# A minibinder against a phage tail assembly chaperone

The surface covered by this binder was a patch of helices and neighbouring loops, where charged side chains lay among nonpolar ones. It belonged to the phage tail assembly chaperone protein (E, or 41 or 14) of Desulfobaculum bizertense, possibly to just one domain. Every structure and binding effect described here was computed, and none was measured.

Target sequence: MSVEITLSEAVTVKGVVYEALTMREPRVRDSLNADKFKGSDGEKEVRMFASLCEVPPEVFYDMTLPDFKKVQDAFSGFFS

Starting binder, 94 residues: SPVDPALAREQRGKLEEVAKRKGLAPPEGLSIEELRDVVRDVVLEDSINADEANALAEAIRQAGQKASFVEEDGQAYVVLEAPSGQQIWFPGVN

Initially, the binder's second helix faced target Arg24 and Glu54, while its third strand ran along target Glu54 to Pro56. Each design added mutations to the current lead, the best binder so far, beginning with the starting sequence.

## 1. R40T and L44E

With R40T and L44E, the binder was predicted to bind the target far less readily. Binder Arg40, in the second helix, had formed a salt bridge with target Glu54, while binder Leu44 had grazed target Arg24 and Asp30. No reliable complex emerged, so the lost charge pair was only a possible explanation.

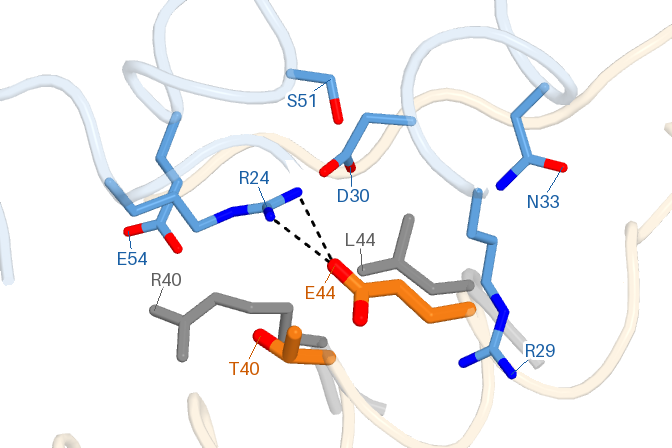
R40T and L44E near target Arg24, Asp30 and Glu54, with old side chains gray, new ones orange and target residues blue. Each close-up shows one of several predicted models, with close polar atoms joined by dashes; the text counts only contacts that most of the models share.

## 2. Q87E and V93W

In simulations of the complex, the Q87E and V93W variant bound far more favorably and became the current lead. In the binder's terminal loop, Val93 had only brushed the target, whereas Trp93 packed against target Asn33, Ala34 and Arg47. Binder position 87 remained in marginal contact with target Glu54. The broad indole ring was the likelier contributor, although neither mutation was tested alone.

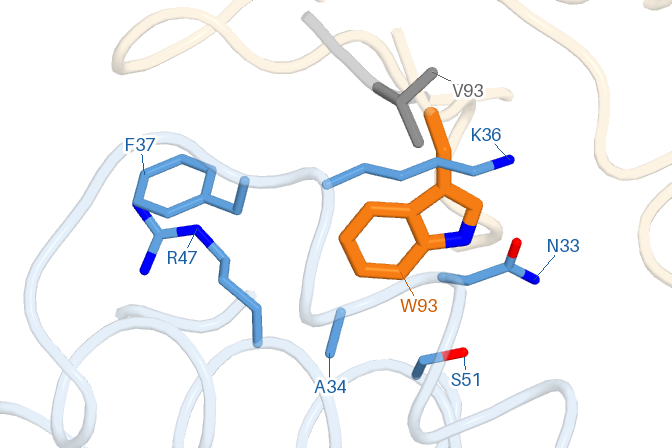
V93W beside target Asn33, Ala34 and Arg47.

## 3. R40L and Y77L

The predicted affinity of the R40L and Y77L variant was far lower than the current lead's. Leucine could not replace binder Arg40's salt bridge to target Glu54, and the second strand gave up Tyr77, whose ring had rested on target Pro57. Without a dependable pose, the two effects could not be separated.

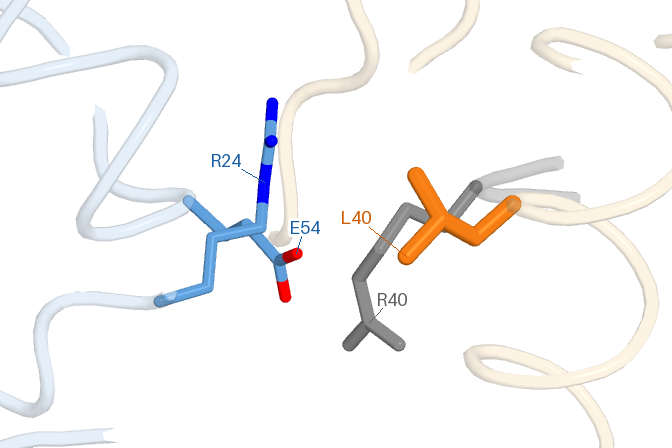
R40L near target Arg24 and Glu54.

## 4. R40E and S47A

Set against the current lead, the R40E and S47A variant came out far behind in computed affinity. Binder Glu40 paired with target Arg24 but put a negative charge beside target Glu54. Binder Ala47 lacked the hydroxyl with which serine had hydrogen-bonded to target Arg29 and Asn33. Pairing with Glu54 seemed the better use of position 40, though every substitution there had come with a second mutation.

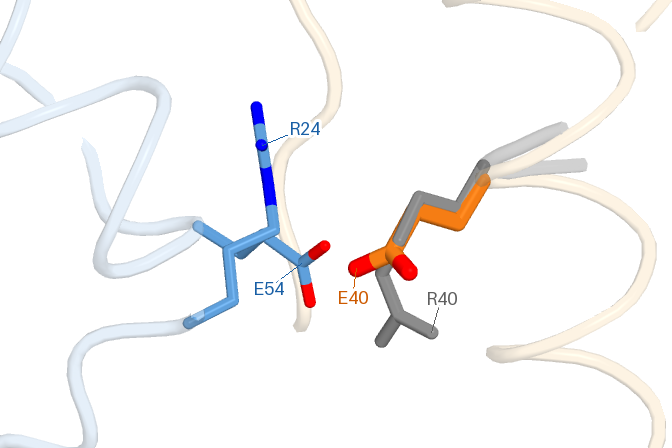
R40E with target Arg24 and Glu54.

## 5. R36K and F90H

The R36K and F90H variant was predicted to engage the target much less strongly than the current lead did. Both original binder residues had met target Glu54: Arg36, in the second helix, through a salt bridge, and Phe90, in the third strand, through packing. Lysine kept the charge and histidine kept a ring, yet no convincing complex was found.

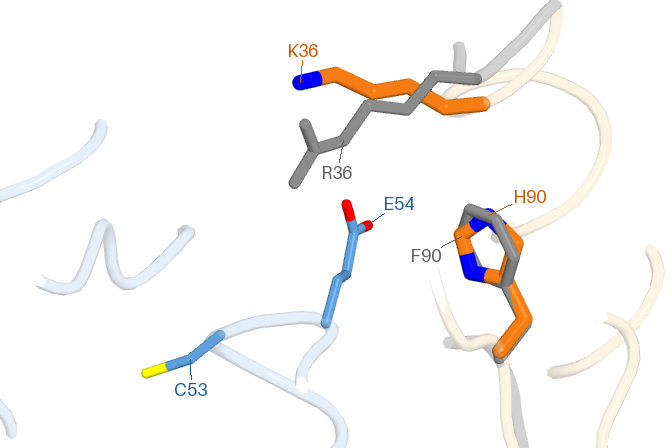
R36K and F90H near target Cys53 and Glu54.

## 6. G92A

Carrying G92A, the binder was expected to bind more readily, and this design became the current lead. Neither residue at this loop position touched the target consistently. Elsewhere, binder Tyr77 gained a hydrogen bond to target Arg47, and binder Ser47 exchanged target Arg29 and Asn33 for Lys36. Alanine allows fewer backbone conformations than glycine, so it may have steadied the loop bearing binder Trp93.

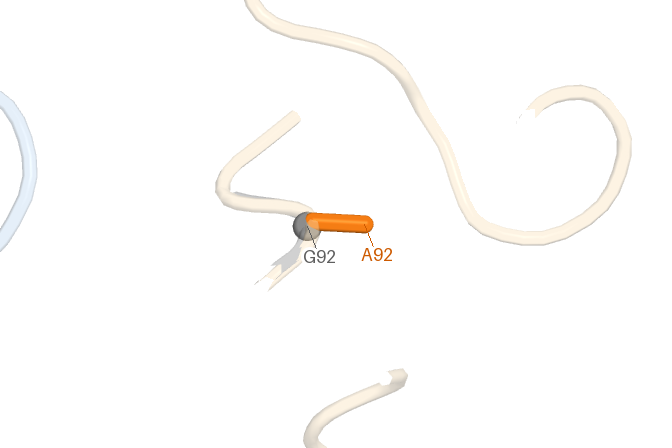
G92A, with no target residue close enough to be drawn.

## 7. R36Y

In the modelled complex, the R36Y variant bound less favorably than the current lead. Binder Arg36's salt bridge to target Glu54 disappeared, and the uncharged tyrosine found no steady partner. New hydrogen bonds from binder Ser47 and Asn94 apparently did not compensate. This lone mutation gave direct support for the value of arginine here.

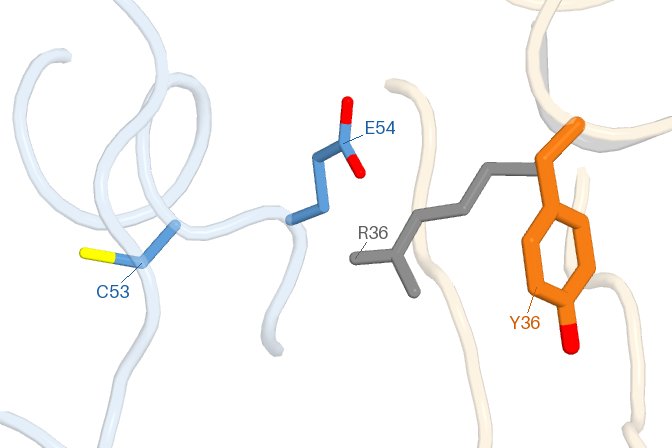
R36Y near target Cys53 and Glu54.

## 8. D46E

The D46E variant's computed affinity was about the same as the current lead's, and the mutation was not kept. This position in the binder's second helix had no lasting target contact with either acid. Adding a methylene preserved the charge, while binder Asn94 replaced Ser47 as the hydrogen-bond partner of target Lys36.

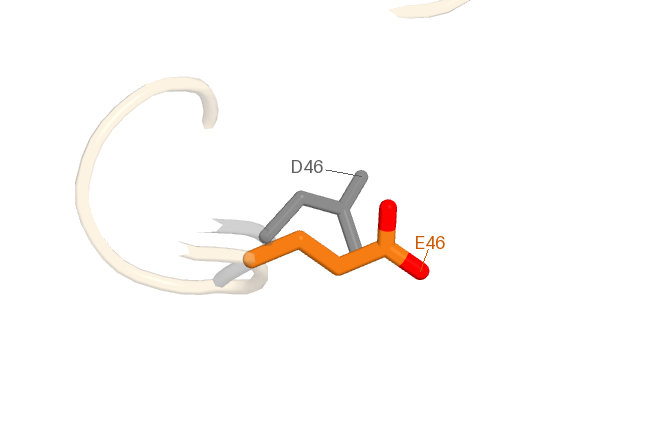
D46E, with no target residue near enough to appear.

## 9. Q75L and P91M

The Q75L and P91M variant came out ahead in predicted affinity and became the current lead. On the binder's second strand, Gln75 had only skimmed target Phe37 and Arg47, whereas Leu75 packed against both and against Lys36. On the third strand, Pro91 had rested on target Ser51; flexible Met91 also reached target Asn33, Ala34 and Arg47.

Lysine and arginine have hydrocarbon stems, so nonpolar side chains can pack well even on a charged surface. That plausibly helped here, but the mutations arrived together and the whole pose shifted.

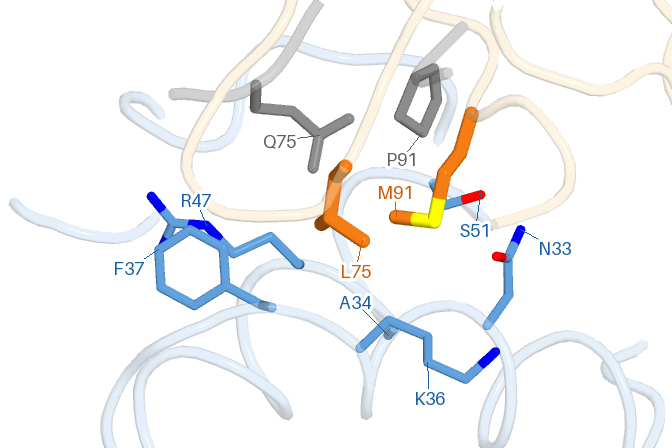
Q75L and P91M among target Asn33, Ala34, Lys36, Phe37, Arg47 and Ser51.

## 10. E87Y and I88F

The E87Y and I88F variant engaged the target far less strongly in the predictions than the current lead did. In that lead, binder Glu87 on the third strand formed a salt bridge with target Lys14; tyrosine made no stable contact. Binder Phe88, like isoleucine, scarcely reached target Glu54. The two rings thus added no packing of their own, and the lost charge pair may have mattered.

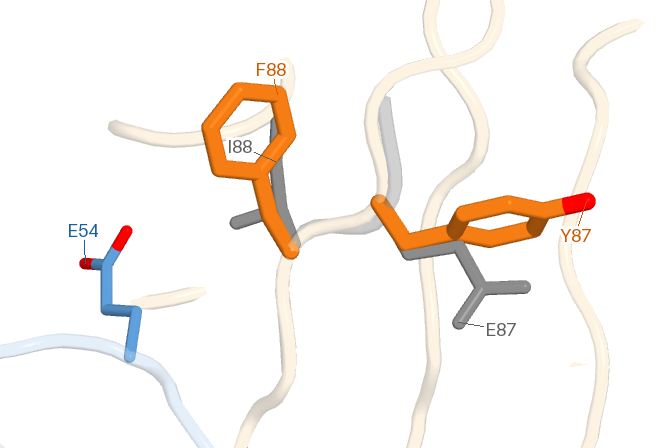
E87Y and I88F near target Glu54, with the old binder laid onto the new pose.

## 11. R36K and W89F

With R36K and W89F, the binder was predicted to bind less readily than the current lead. Binder Phe89 preserved tryptophan's backbone hydrogen bond to target Glu54 and its packing on Val55, Pro56 and Pro57. Binder Lys36, however, lost the salt bridge to target Glu54. Arginine's reach and forked tip may have mattered beyond charge alone, though the smaller ring could also have contributed.

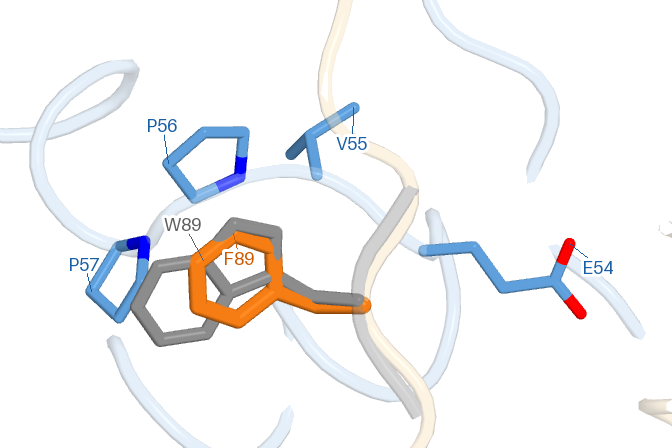
W89F alongside target Glu54, Val55, Pro56 and Pro57.

## 12. L75Y and N94D

Simulated with the target, the L75Y and N94D variant bound much less favorably than the current lead. Binder Tyr75 still packed on target Phe37 and Arg47 and hydrogen-bonded to the Ala34 backbone, but left Lys36. Binder Asn94 had hydrogen-bonded to target Asn33 and Lys36, which aspartate hardly touched. Binder Asp73 also lost its backbone bond to target Lys38. Either the bulkier ring or the added terminal charge could have disturbed this network.

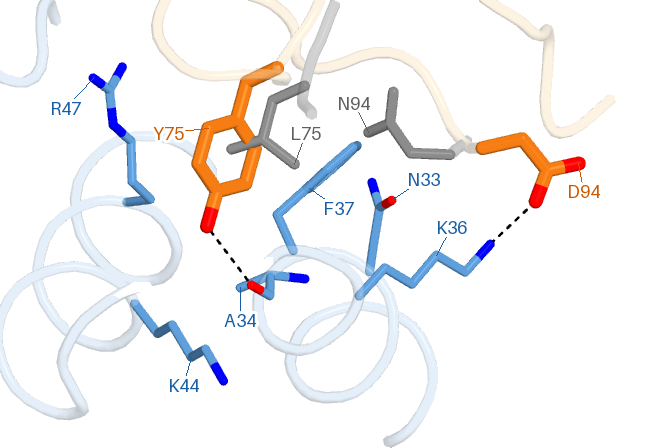
L75Y and N94D near target Asn33, Ala34, Lys36, Phe37 and Arg47.

## 13. F90V

The F90V variant's modelled affinity was far below the current lead's. Binder Phe90 had packed against target Glu54, which the shorter valine barely reached. Packing by binder Leu44, Glu72 and Met91 was also reduced, suggesting that the ring helped seat the wider interface. The earlier result with histidine was consistent with a preference for a large nonpolar side chain.

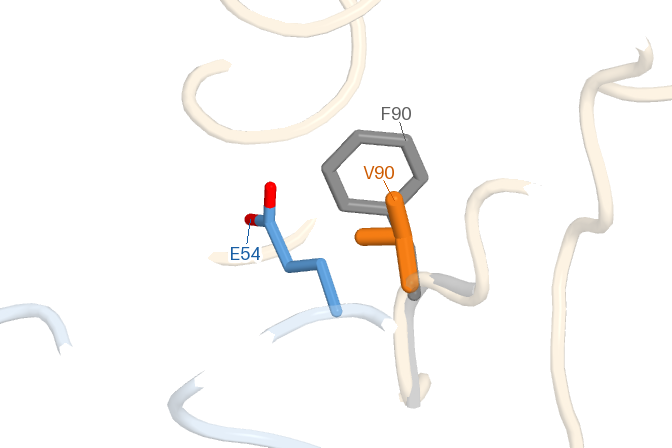
F90V next to target Glu54.

## 14. L44T and I88L

In predicted affinity, the L44T and I88L variant fell behind the current lead. Binder Thr44 retained the backbone hydrogen bond to target Arg29 but lost leucine's packing on target Arg24. Binder position 88 stayed at the fringe of target Glu54. The smaller, more polar residue at 44 offered the clearer explanation, although it was not isolated.

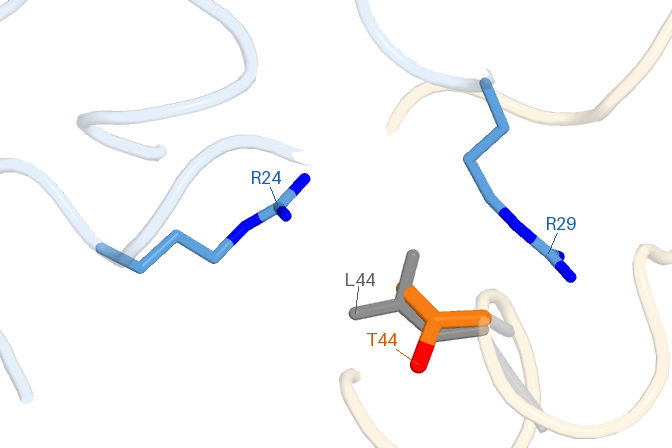
L44T near target Arg24 and Arg29.

## 15. M91P and W93V

The M91P and W93V variant, which restored two starting residues, was computed to engage the target less strongly than the current lead did. Binder Pro91 kept only target Ser51 of methionine's partners, and binder Val93 kept target Asn33 but lost Arg29. Binder Asn94 also lost its hydrogen bonding to target Asn33. Together, the larger side chains appeared to cover this helical surface better.

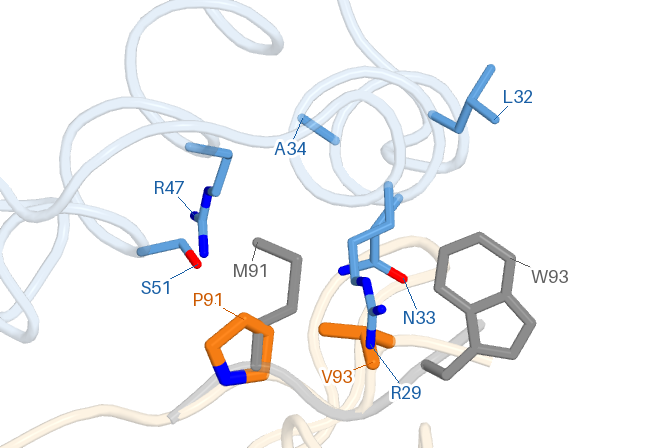
M91P and W93V near target Arg29, Asn33, Ala34, Arg47 and Ser51.

## 16. Y77V and W93I

Given Y77V and W93I, the binder was expected to bind far less readily than the current lead. Binder Ile93 packed on target Asn33 and Lys36 but lacked tryptophan's contact with Arg29. Binder Val77 lost even tyrosine's light touch on target Arg47 and Pro57. These modest changes did not fully explain so large a drop; the tyrosine may also have supported the binder's own structure.

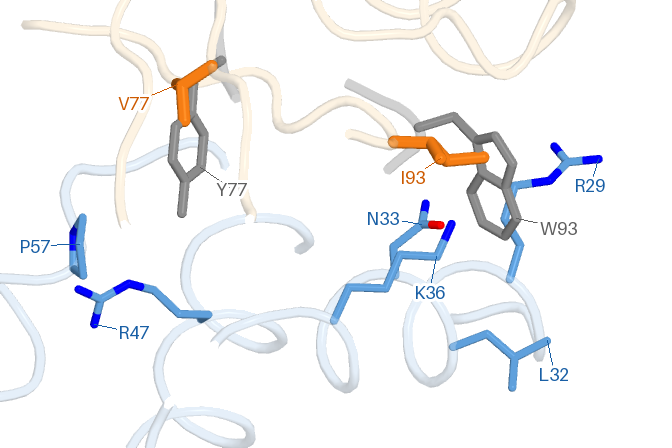
Y77V and W93I near target Arg29, Asn33, Lys36, Arg47 and Pro57.

## 17. D73E

In simulations, the D73E variant bound about as favorably as the current lead, which stayed in place. Like aspartate, glutamate in this binder loop packed on target Phe37 and made a backbone hydrogen bond with target Lys38. Such a bond does not depend directly on side-chain length, and extra packing on Lys38 brought no evident benefit.

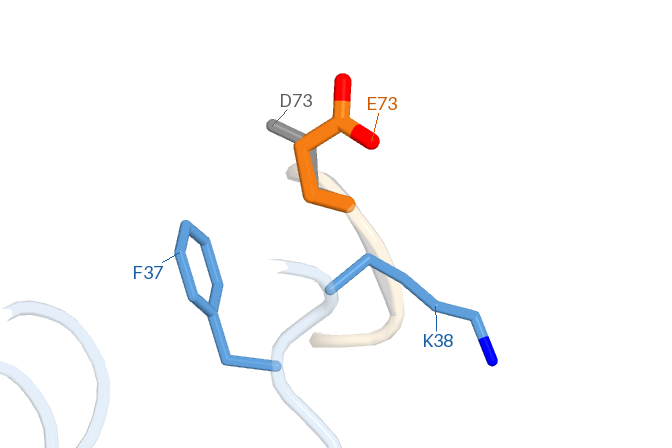
D73E beside target Phe37 and Lys38.

## 18. E72R

The E72R variant's predicted affinity was lower than the current lead's. Binder Glu72, on the first strand, had packed on target Phe37 and formed a salt bridge with target Arg47. Arginine paired with target Glu58 instead, and binder Asp73 lost its backbone bond to target Lys38. The new salt bridge apparently could not replace that cluster of contacts.

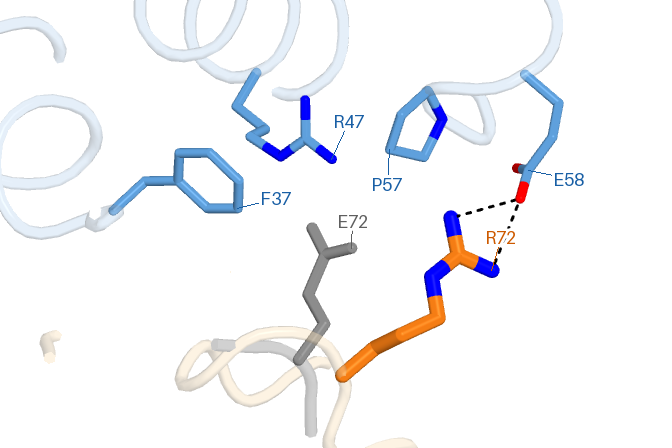
E72R near target Phe37, Arg47 and Glu58.

## What the target asked of a binder

The best binder overall was design 9, carrying Q75L, Q87E, P91M, G92A and V93W. It was predicted to bind far better than the starting sequence, with a confidently modelled interface.

Final sequence: SPVDPALAREQRGKLEEVAKRKGLAPPEGLSIEELRDVVRDVVLEDSINADEANALAEAIRQAGQKASFVEEDGLAYVVLEAPSGQEIWFMAWN

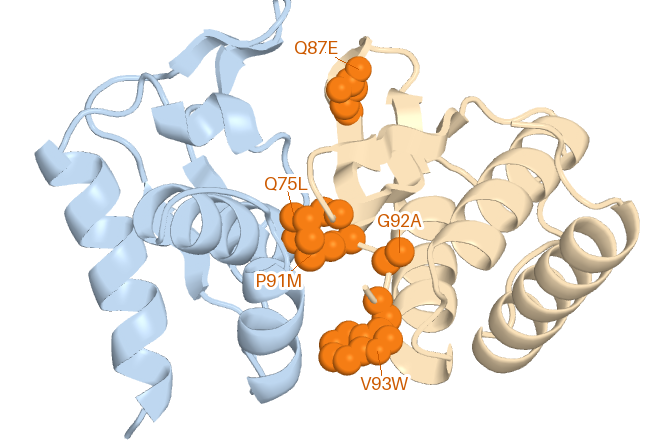
The final complex, with the target pale blue, the binder pale orange and side chains that differ from the start shown as orange spheres.

Around target Glu54, the predictions favored arginines at binder positions 36 and 40, phenylalanine at 90, and a backbone hydrogen bond from position 89, whose aromatic ring covered target Val55 to Pro57. Across the target's helical surface, they favored nonpolar packing from binder Leu44, Leu75, Met91 and Trp93, with alanine preferred to glycine at 92 and Asn94 supplying hydrogen bonds. Acidic side chains at binder positions 72 and 87 complemented target Arg47 and Lys14.

The evidence was clearest for binder Arg36, Glu72, Phe90 and Ala92, each tested through a single mutation; the other preferences rested on paired changes. Either acid served at binder positions 46 and 73. The predictions argued against removing the arginines facing target Glu54, reversing the charge at binder position 72, shrinking the packing residues or binder Tyr77, and adding bulky rings where they found nothing to pack against.